# A Minibinder for the Probable acrEF/envCD Operon Repressor

A tryptophan, set in a helix between a tyrosine and a histidine, is the most distinctive residue of this site on the probable acrEF/envCD operon repressor of Escherichia coli O157:H7. Variants of a 67-residue minibinder were compared against this target. All structures and binding outcomes were computed, with no affinity measurements behind them.

Target sequence: MAKRTKAEALKTRQELIETAIAQFAQHGVSKTTLNDIADAANVTRGAIYWHFENKTQLFNEMWLQQPSLRELIQEHLTAGLEHDPFQQLREKLIVGLQYIAKIPRQQALLKILYHKCEFNDEMLAEGVIREKMGFNPQTLREVLQACQQQGCVANNLDLDVVMIIIDGAFSGIVQNWLMNMAGYDLYKQAPALVDNVLRMFMPDENITKLIHQTNELSVM

Starting binder: LGDLEEEELRYYNKESQDEAQAFFDEFDVDDDDPEAIRAMEPGTRRRYRRERRELFRRDRAVRRLAY

Folding the sequences together gives this model.
Amino acid sequence: MAKRTKAEALKTRQELIETAIAQFAQHGVSKTTLNDIADAANVTRGAIYWHFENKTQLFNEMWLQQPSLRELIQEHLTAGLEHDPFQQLREKLIVGLQYIAKIPRQQALLKILYHKCEFNDEMLAEGVIREKMGFNPQTLREVLQACQQQGCVANNLDLDVVMIIIDGAFSGIVQNWLMNMAGYDLYKQAPALVDNVLRMFMPDENITKLIHQTNELSVM
Amino acid sequence: LGDLEEEELRYYNKESQDEAQAFFDEFDVDDDDPEAIRAMEPGTRRRYRRERRELFRRDRAVRRLAY
């Protein structure tokens, strides 16, 4: 008794959250009880109920403690792209997919979000969770505005529509991949997936010419 | 550091866990299973809800000190 501390209680609480993530991703939120989580974590019913009054409290804390996707990929991004917003956008989307493809905890959380949870009024709002697990809309709009300014994204496009399409494509790619992860290599396919999505928004020639014209000069 | 808080947390932590254990041993119902709660006799269900609310009222105060 005298050896247990606040730090040890917080460590146990976090271990229960990690166990819950695995149980929810495998069995679904509605089919998983706090007692199921206690059993999986090898703690007593009394112990888990000391940490959480109910499943909804655990569920909400699980998401509130989760860093945003943007925060998680920050250290994987190439430095020095501040003046190239199109390559910055392209890299963030590719690295976002590649992070998901390689990180089992992120895969489990996204499985819960897309396939294993029926949301109710007591839970953290699904929209708040989706925004955290994807890209921040304000940041995405700022990057797209910079791309239009530089001519990398067509000037006549409504950025609200562009953002809807990017969000839909990104989430749809992830949602479908999680249903059959052995079906293809998301890590390797991420550049091709992102490049085909971003093509929808480029002037037909400009981005191709910027990439190829630096290295593809015709000598006549 | 809050030495008294830490000692109260350790001691109260064990007693609160023991109280929760005894409660769920008696009723053998997880609060996440609404079918089991609906299957209780009405008098038992009212007692369950009352005692559950009291159990966690005290634990919320203790958890605020811990977290």

## Design 1

Four mutations altered the binder's first helix: R to A at position 10, N to R at 13, S to L at 16 and F to Q at 24. The starting binder could not be placed reliably on the target, so its contacts were unknown. The variant showed reduced predicted binding. Its placement was also uncertain, leaving the loss unexplained.

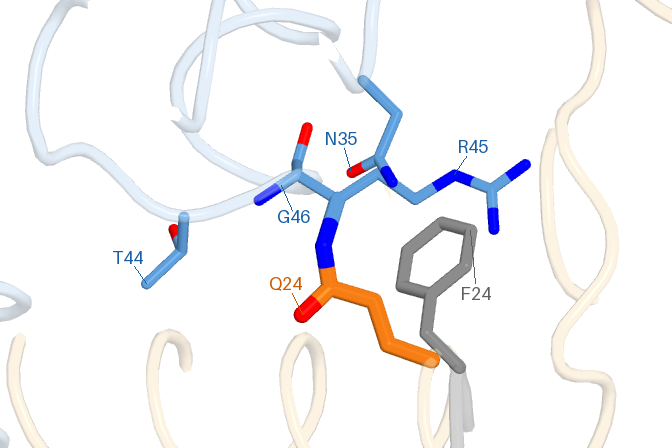
F to Q at position 24, with the old binder laid onto the new pose, the old side chain gray, the new one orange, and target N35, T44, R45 and G46 blue. Only one of the repeated predictions is pictured each time, with dashes for its possible hydrogen bonds; the text follows the consensus of the predictions, so the two can differ.

## Design 2

The starting binder next received L to M at position 1 and E to T at 5 in the opening loop, with N to K at 13 and S to D at 16 in helix 1. The modelled interaction gained strength, and this became the running best. Binder K13 and D16 both lay against target W50, while the loop substitutions made no lasting contact. Lysine suits an aromatic face, but no mutation could be credited individually.

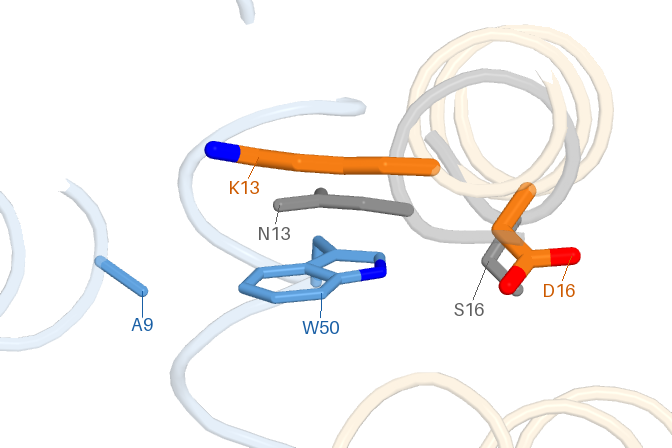
N to K at position 13 and S to D at 16, with target A9 and W50.

## Design 3

D to V at position 59 replaced a helix 3 aspartate that had no stable target contact. The prediction suggested far better binding, and the mutation was carried forward. The valine packed against target W50, and binder R60 replaced R52 as the salt-bridge partner of target E53. A small hydrophobic group probably suited the indole better than a carboxylate, which is costly to remove from water.

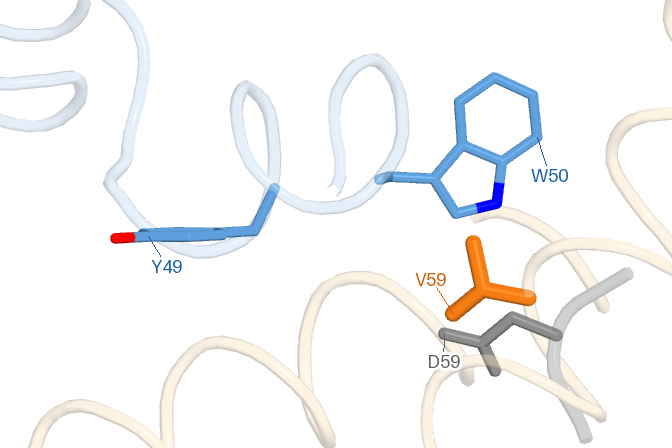
D to V at position 59, with target Y49 and W50.

## Design 4

V to E at loop position 29 accompanied A to L at 66 in helix 3. The valine had made a backbone hydrogen bond to target R45, and the alanine had rested on target W50. The pair probably impaired binding, by the computed ranking, and was dropped. The glutamate only grazed target R45 and Y49, whereas the leucine reached target T5, K6 and W50. Either the lost bond or the added bulk could have been responsible.

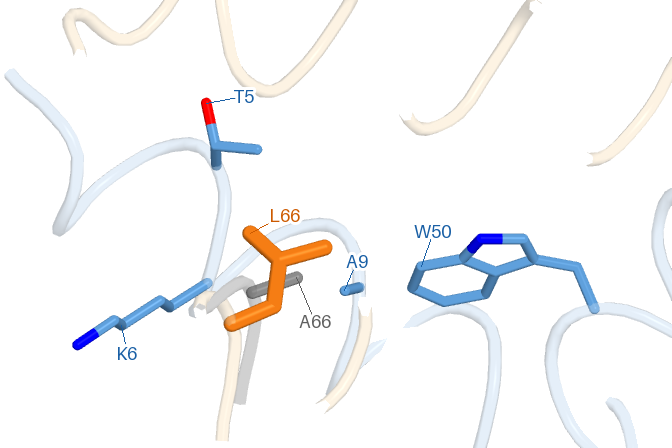
A to L at position 66, with target T5, K6, A9 and W50.

## Design 5

A to E at position 66 changed only the alanine lying against target W50. The prediction flagged an affinity loss, so alanine stayed. The glutamate scarcely met the indole, suggesting that a flexible, charged side chain was a poor substitute for a methyl group there.

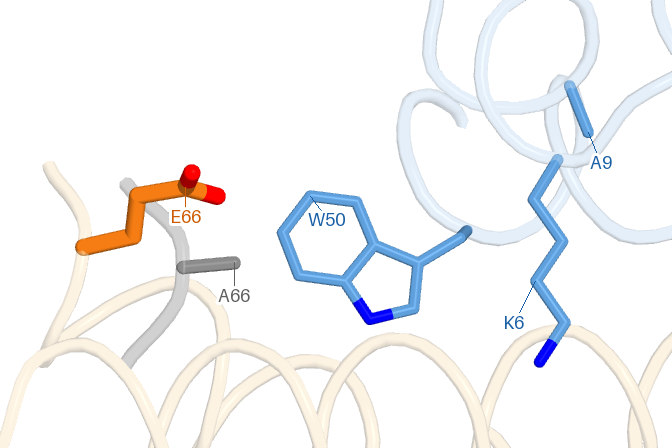
A to E at position 66, with target K6, A9 and W50.

## Design 6

Helix 1 received D to L at position 16 and F to A at 24. The aspartate had touched target W50, while the phenylalanine had packed against target R45 and Y49, with a backbone hydrogen bond to that arginine. Predicted binding was impaired, and neither mutation was kept. The leucine hardly reached the tryptophan, and the alanine retained only packing with the arginine. Losing the ring's contact with the tyrosine was a plausible cause, though not an isolated one.

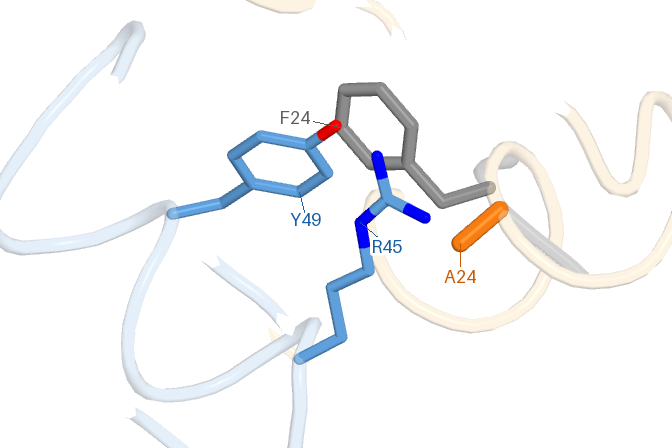
F to A at position 24, with target R45 and Y49.

## Design 7

R to V at position 63 replaced a helix 3 arginine lying near the like charge of target R13. It had packed against target W50 and H51, hydrogen-bonded to the tryptophan's backbone and formed a salt bridge with target E53. The variant showed greatly reduced predicted binding and was discarded. No reliable pose remained, so the arginine's interactions apparently outweighed any repulsion.

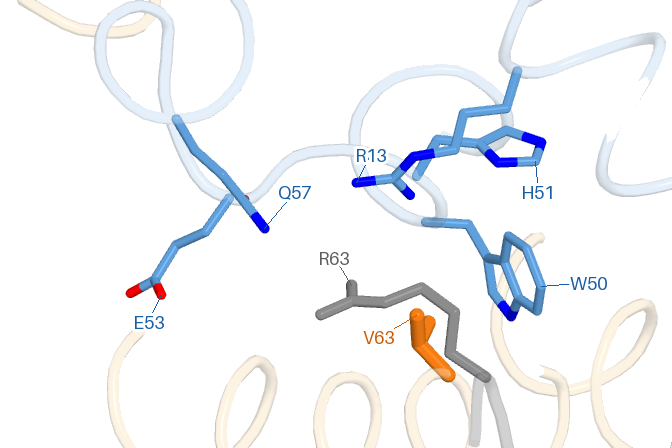
R to V at position 63, with target R13, W50, H51 and E53.

## Design 8

This design combined R to A at position 10, D to M at 16, F to Y at 24 and L to Q at 65. On the target, the old residues had respectively engaged T5, W50, the R45 and Y49 pair, and K6. The modelled interaction probably lost strength against the running best, which stood. Binder M16 and Y24 preserved their predecessors' contacts, but A10 and Q65 made no steady ones. The arginine's missing hydrogen bond to target T5 may have contributed.

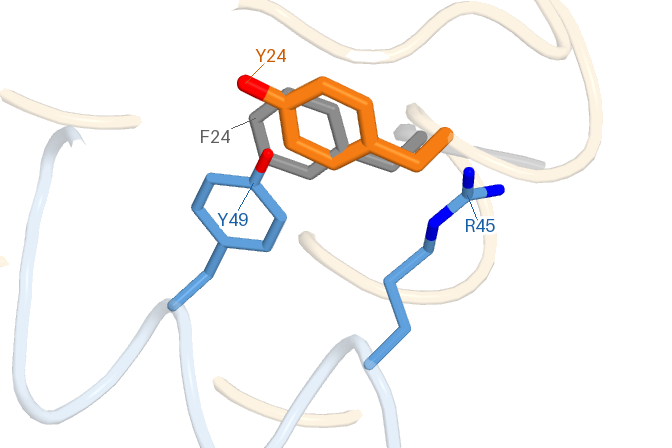
F to Y at position 24, with target R45 and Y49.

## Design 9

F to L at position 24 changed only the ring lying against target R45 and Y49. The prediction suggested poorer binding, so phenylalanine remained. Leucine still touched both residues, but the arginine lost its backbone hydrogen bonds with binder positions 24 and 29 and its salt bridge with binder D30. The broad ring may have helped organize the neighboring loop around it.

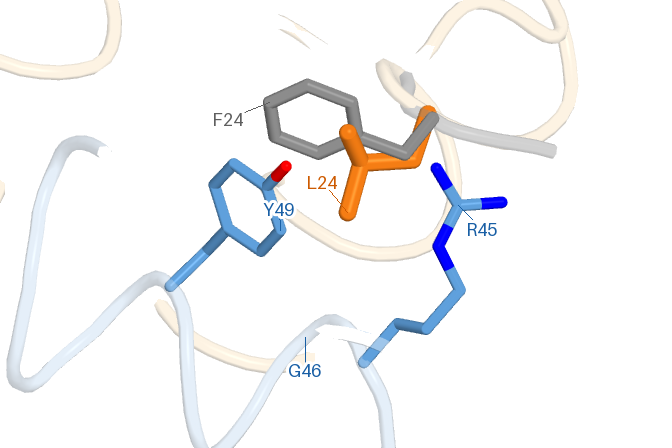
F to L at position 24, with target R45, G46 and Y49.

## Design 10

E to T at position 6 removed a helix 1 glutamate that had packed against target A2 and R4 and paired with the latter's charge. The mutation probably impaired predicted binding and was not retained. Threonine instead touched target M1 and hydrogen-bonded to its backbone. A contact with the very end of the chain may have been poor compensation for the salt bridge.

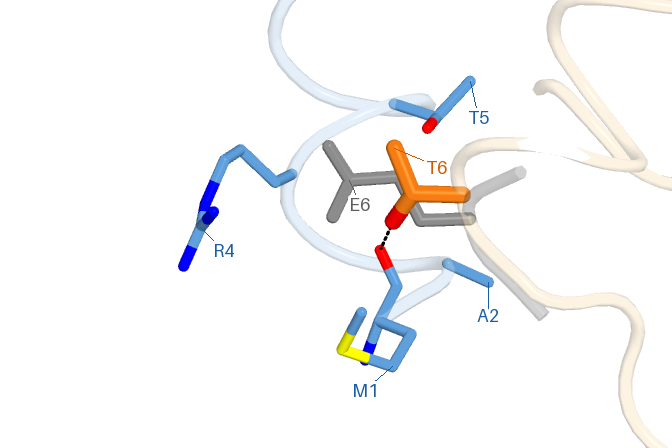
E to T at position 6, with target M1, A2, R4 and T5.

## Design 11

K to N at position 13 and Q to T at 21 accompanied D to Y at loop positions 30 and 31. On the target, the lysine had touched W50, and the glutamine had hydrogen-bonded to the backbone of R45 and G46. Binder D30 had met target T33 and formed a salt bridge with target R45, while binder D31 had engaged target L34, Y49 and K55. Predicted binding was severely impaired, and the set was dropped. The binder could no longer be placed reliably, perhaps because shorter helix residues and bulky, uncharged loop residues disrupted several attachments together.

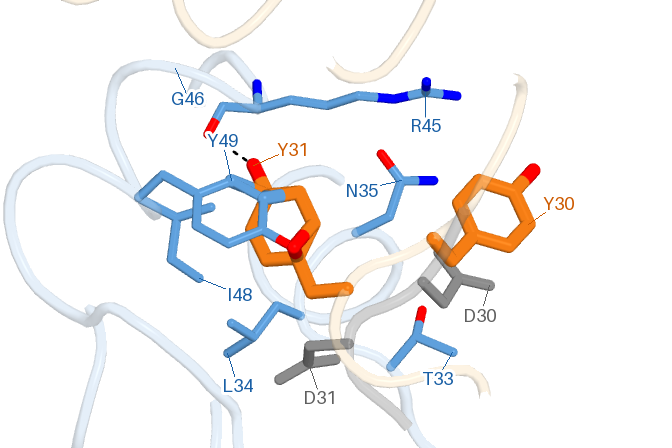
D to Y at positions 30 and 31, with target T33, L34, R45 and Y49.

## Design 12

The mutations were E to Q at position 6, Q to S at 17, R to L at 63 and Y to D at 67. The glutamate and arginine had formed salt bridges with target R4 and E53, respectively, and the glutamine had lain against target G46, A47 and W50. The terminal tyrosine had nestled among target A9, L10, R13, W50 and H51. The variant showed far weaker predicted binding and was discarded. No dependable pose emerged. Losing the arginine might have sufficed, as in design 7, so the other costs remained unknown.

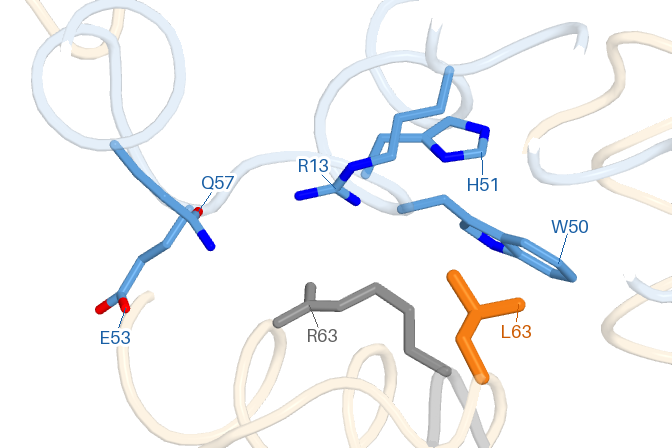
R to L at position 63, with target R13, W50, H51 and E53.

## Design 13

L to Q at position 65, now alone, replaced a helix 3 leucine that had made a backbone hydrogen bond to target K6. The modelled interaction gained strength, giving a new running best. The glutamine merely brushed that lysine, and the contacts did not explain the gain. In design 8, the accompanying mutations had perhaps masked its benefit.

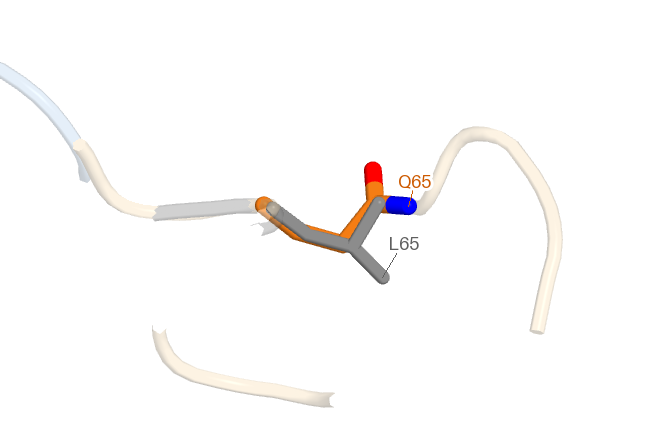
L to Q at position 65, with no target residue close enough to be drawn.

## Design 14

E to M at position 19 in helix 1 accompanied F to M at 56 in helix 3. The glutamate had lacked a steady partner, and the phenylalanine had packed against target Y49 and E53. The prediction suggested essentially unchanged binding, so the running best stood. Binder M19 likewise found no partner, and M56 preserved the packing, implying that an aromatic ring was dispensable there.

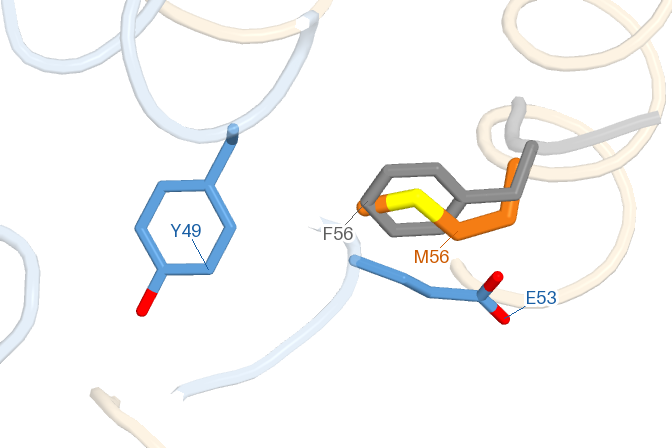
F to M at position 56, with target Y49 and E53.

## Design 15

D to S at position 16 was paired with F to M at 56. The aspartate by then only skimmed target W50, while the phenylalanine still lay against target Y49 and E53. The pair slightly improved predicted binding and was carried forward. The serine hydrogen-bonded to the tryptophan, and the methionine kept both packing partners. Comparison with design 14 pointed toward the serine, although it was not tested alone.

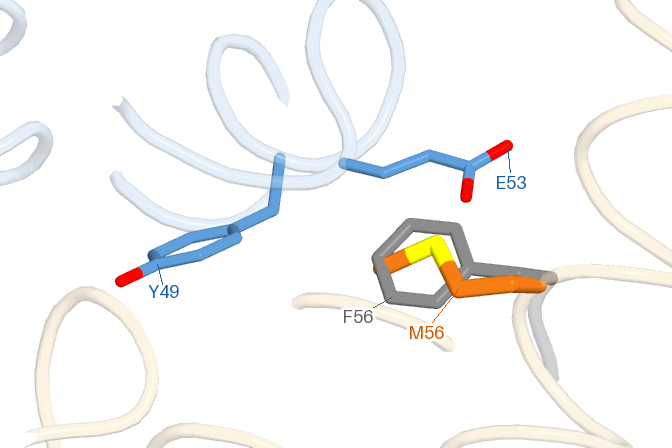
F to M at position 56, beside target Y49 and E53.

## Design 16

F to V at position 24 accompanied R to Y at 63. The phenylalanine had covered target R45 and Y49, and the arginine had engaged target W50 and E53. The prediction flagged a large affinity loss, and both mutations were rejected. The new residues kept the packing partners, but tyrosine made neither the salt bridge nor the hydrogen bond to the tryptophan's backbone. Packing alone seemed insufficient at position 63, though the smaller residue at 24 may have shared the blame.

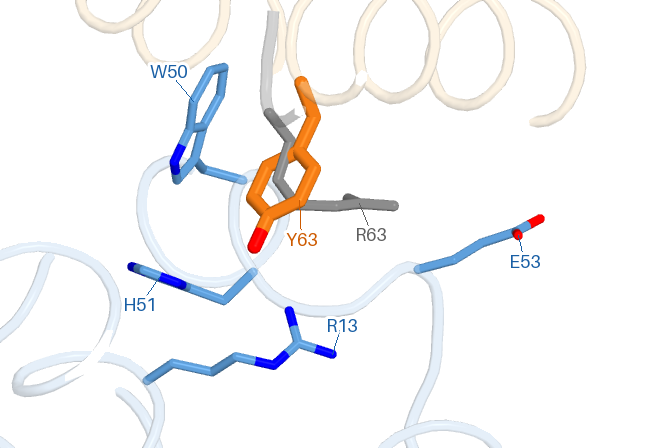
R to Y at position 63, with target R13, W50, H51 and E53.

## What the target wants

Design 15 was the best overall, with far better predicted binding than the start. It carried M1, T5, K13, M56, V59 and Q65, with position 16 returned to serine.

Final binder: MGDLTEEELRYYKKESQDEAQAFFDEFDVDDDDPEAIRAMEPGTRRRYRRERRELMRRVRAVRRQAY

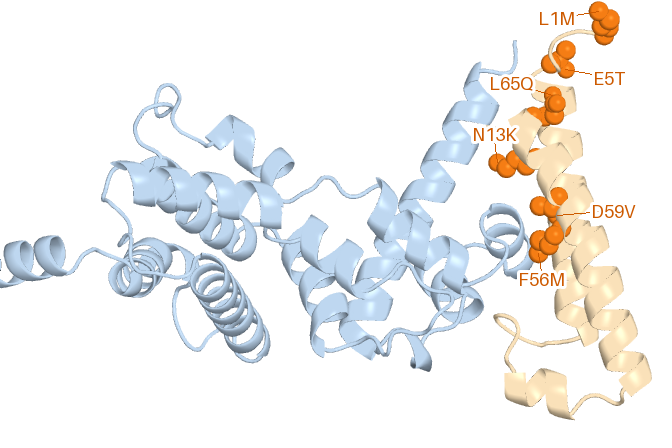
The final complex, with the target pale blue, the binder pale orange and side chains that differ from the start as orange spheres.

The predictions favored surrounding target W50 with binder K13, S16, Q17, V59, R63, A66 and Y67. The clearest preferences were for hydrophobic valine over aspartate at 59 and for arginine at 63, which reached both the tryptophan's backbone and target E53. At a second patch, around target R45 and Y49, they favored phenylalanine at binder position 24. Binder Q21, D30 and D31 also contacted that patch, but like Q17 and Y67 they were changed only in groups. Glutamine was preferred to leucine at 65, glutamate probably to threonine at 6, and either methionine or phenylalanine served at 56.

The predictions argued most strongly against replacing binder R63. They also disfavored smaller side chains at 24, glutamate at 66 and, less certainly, leucine at 66 or bulky residues in place of the loop aspartates.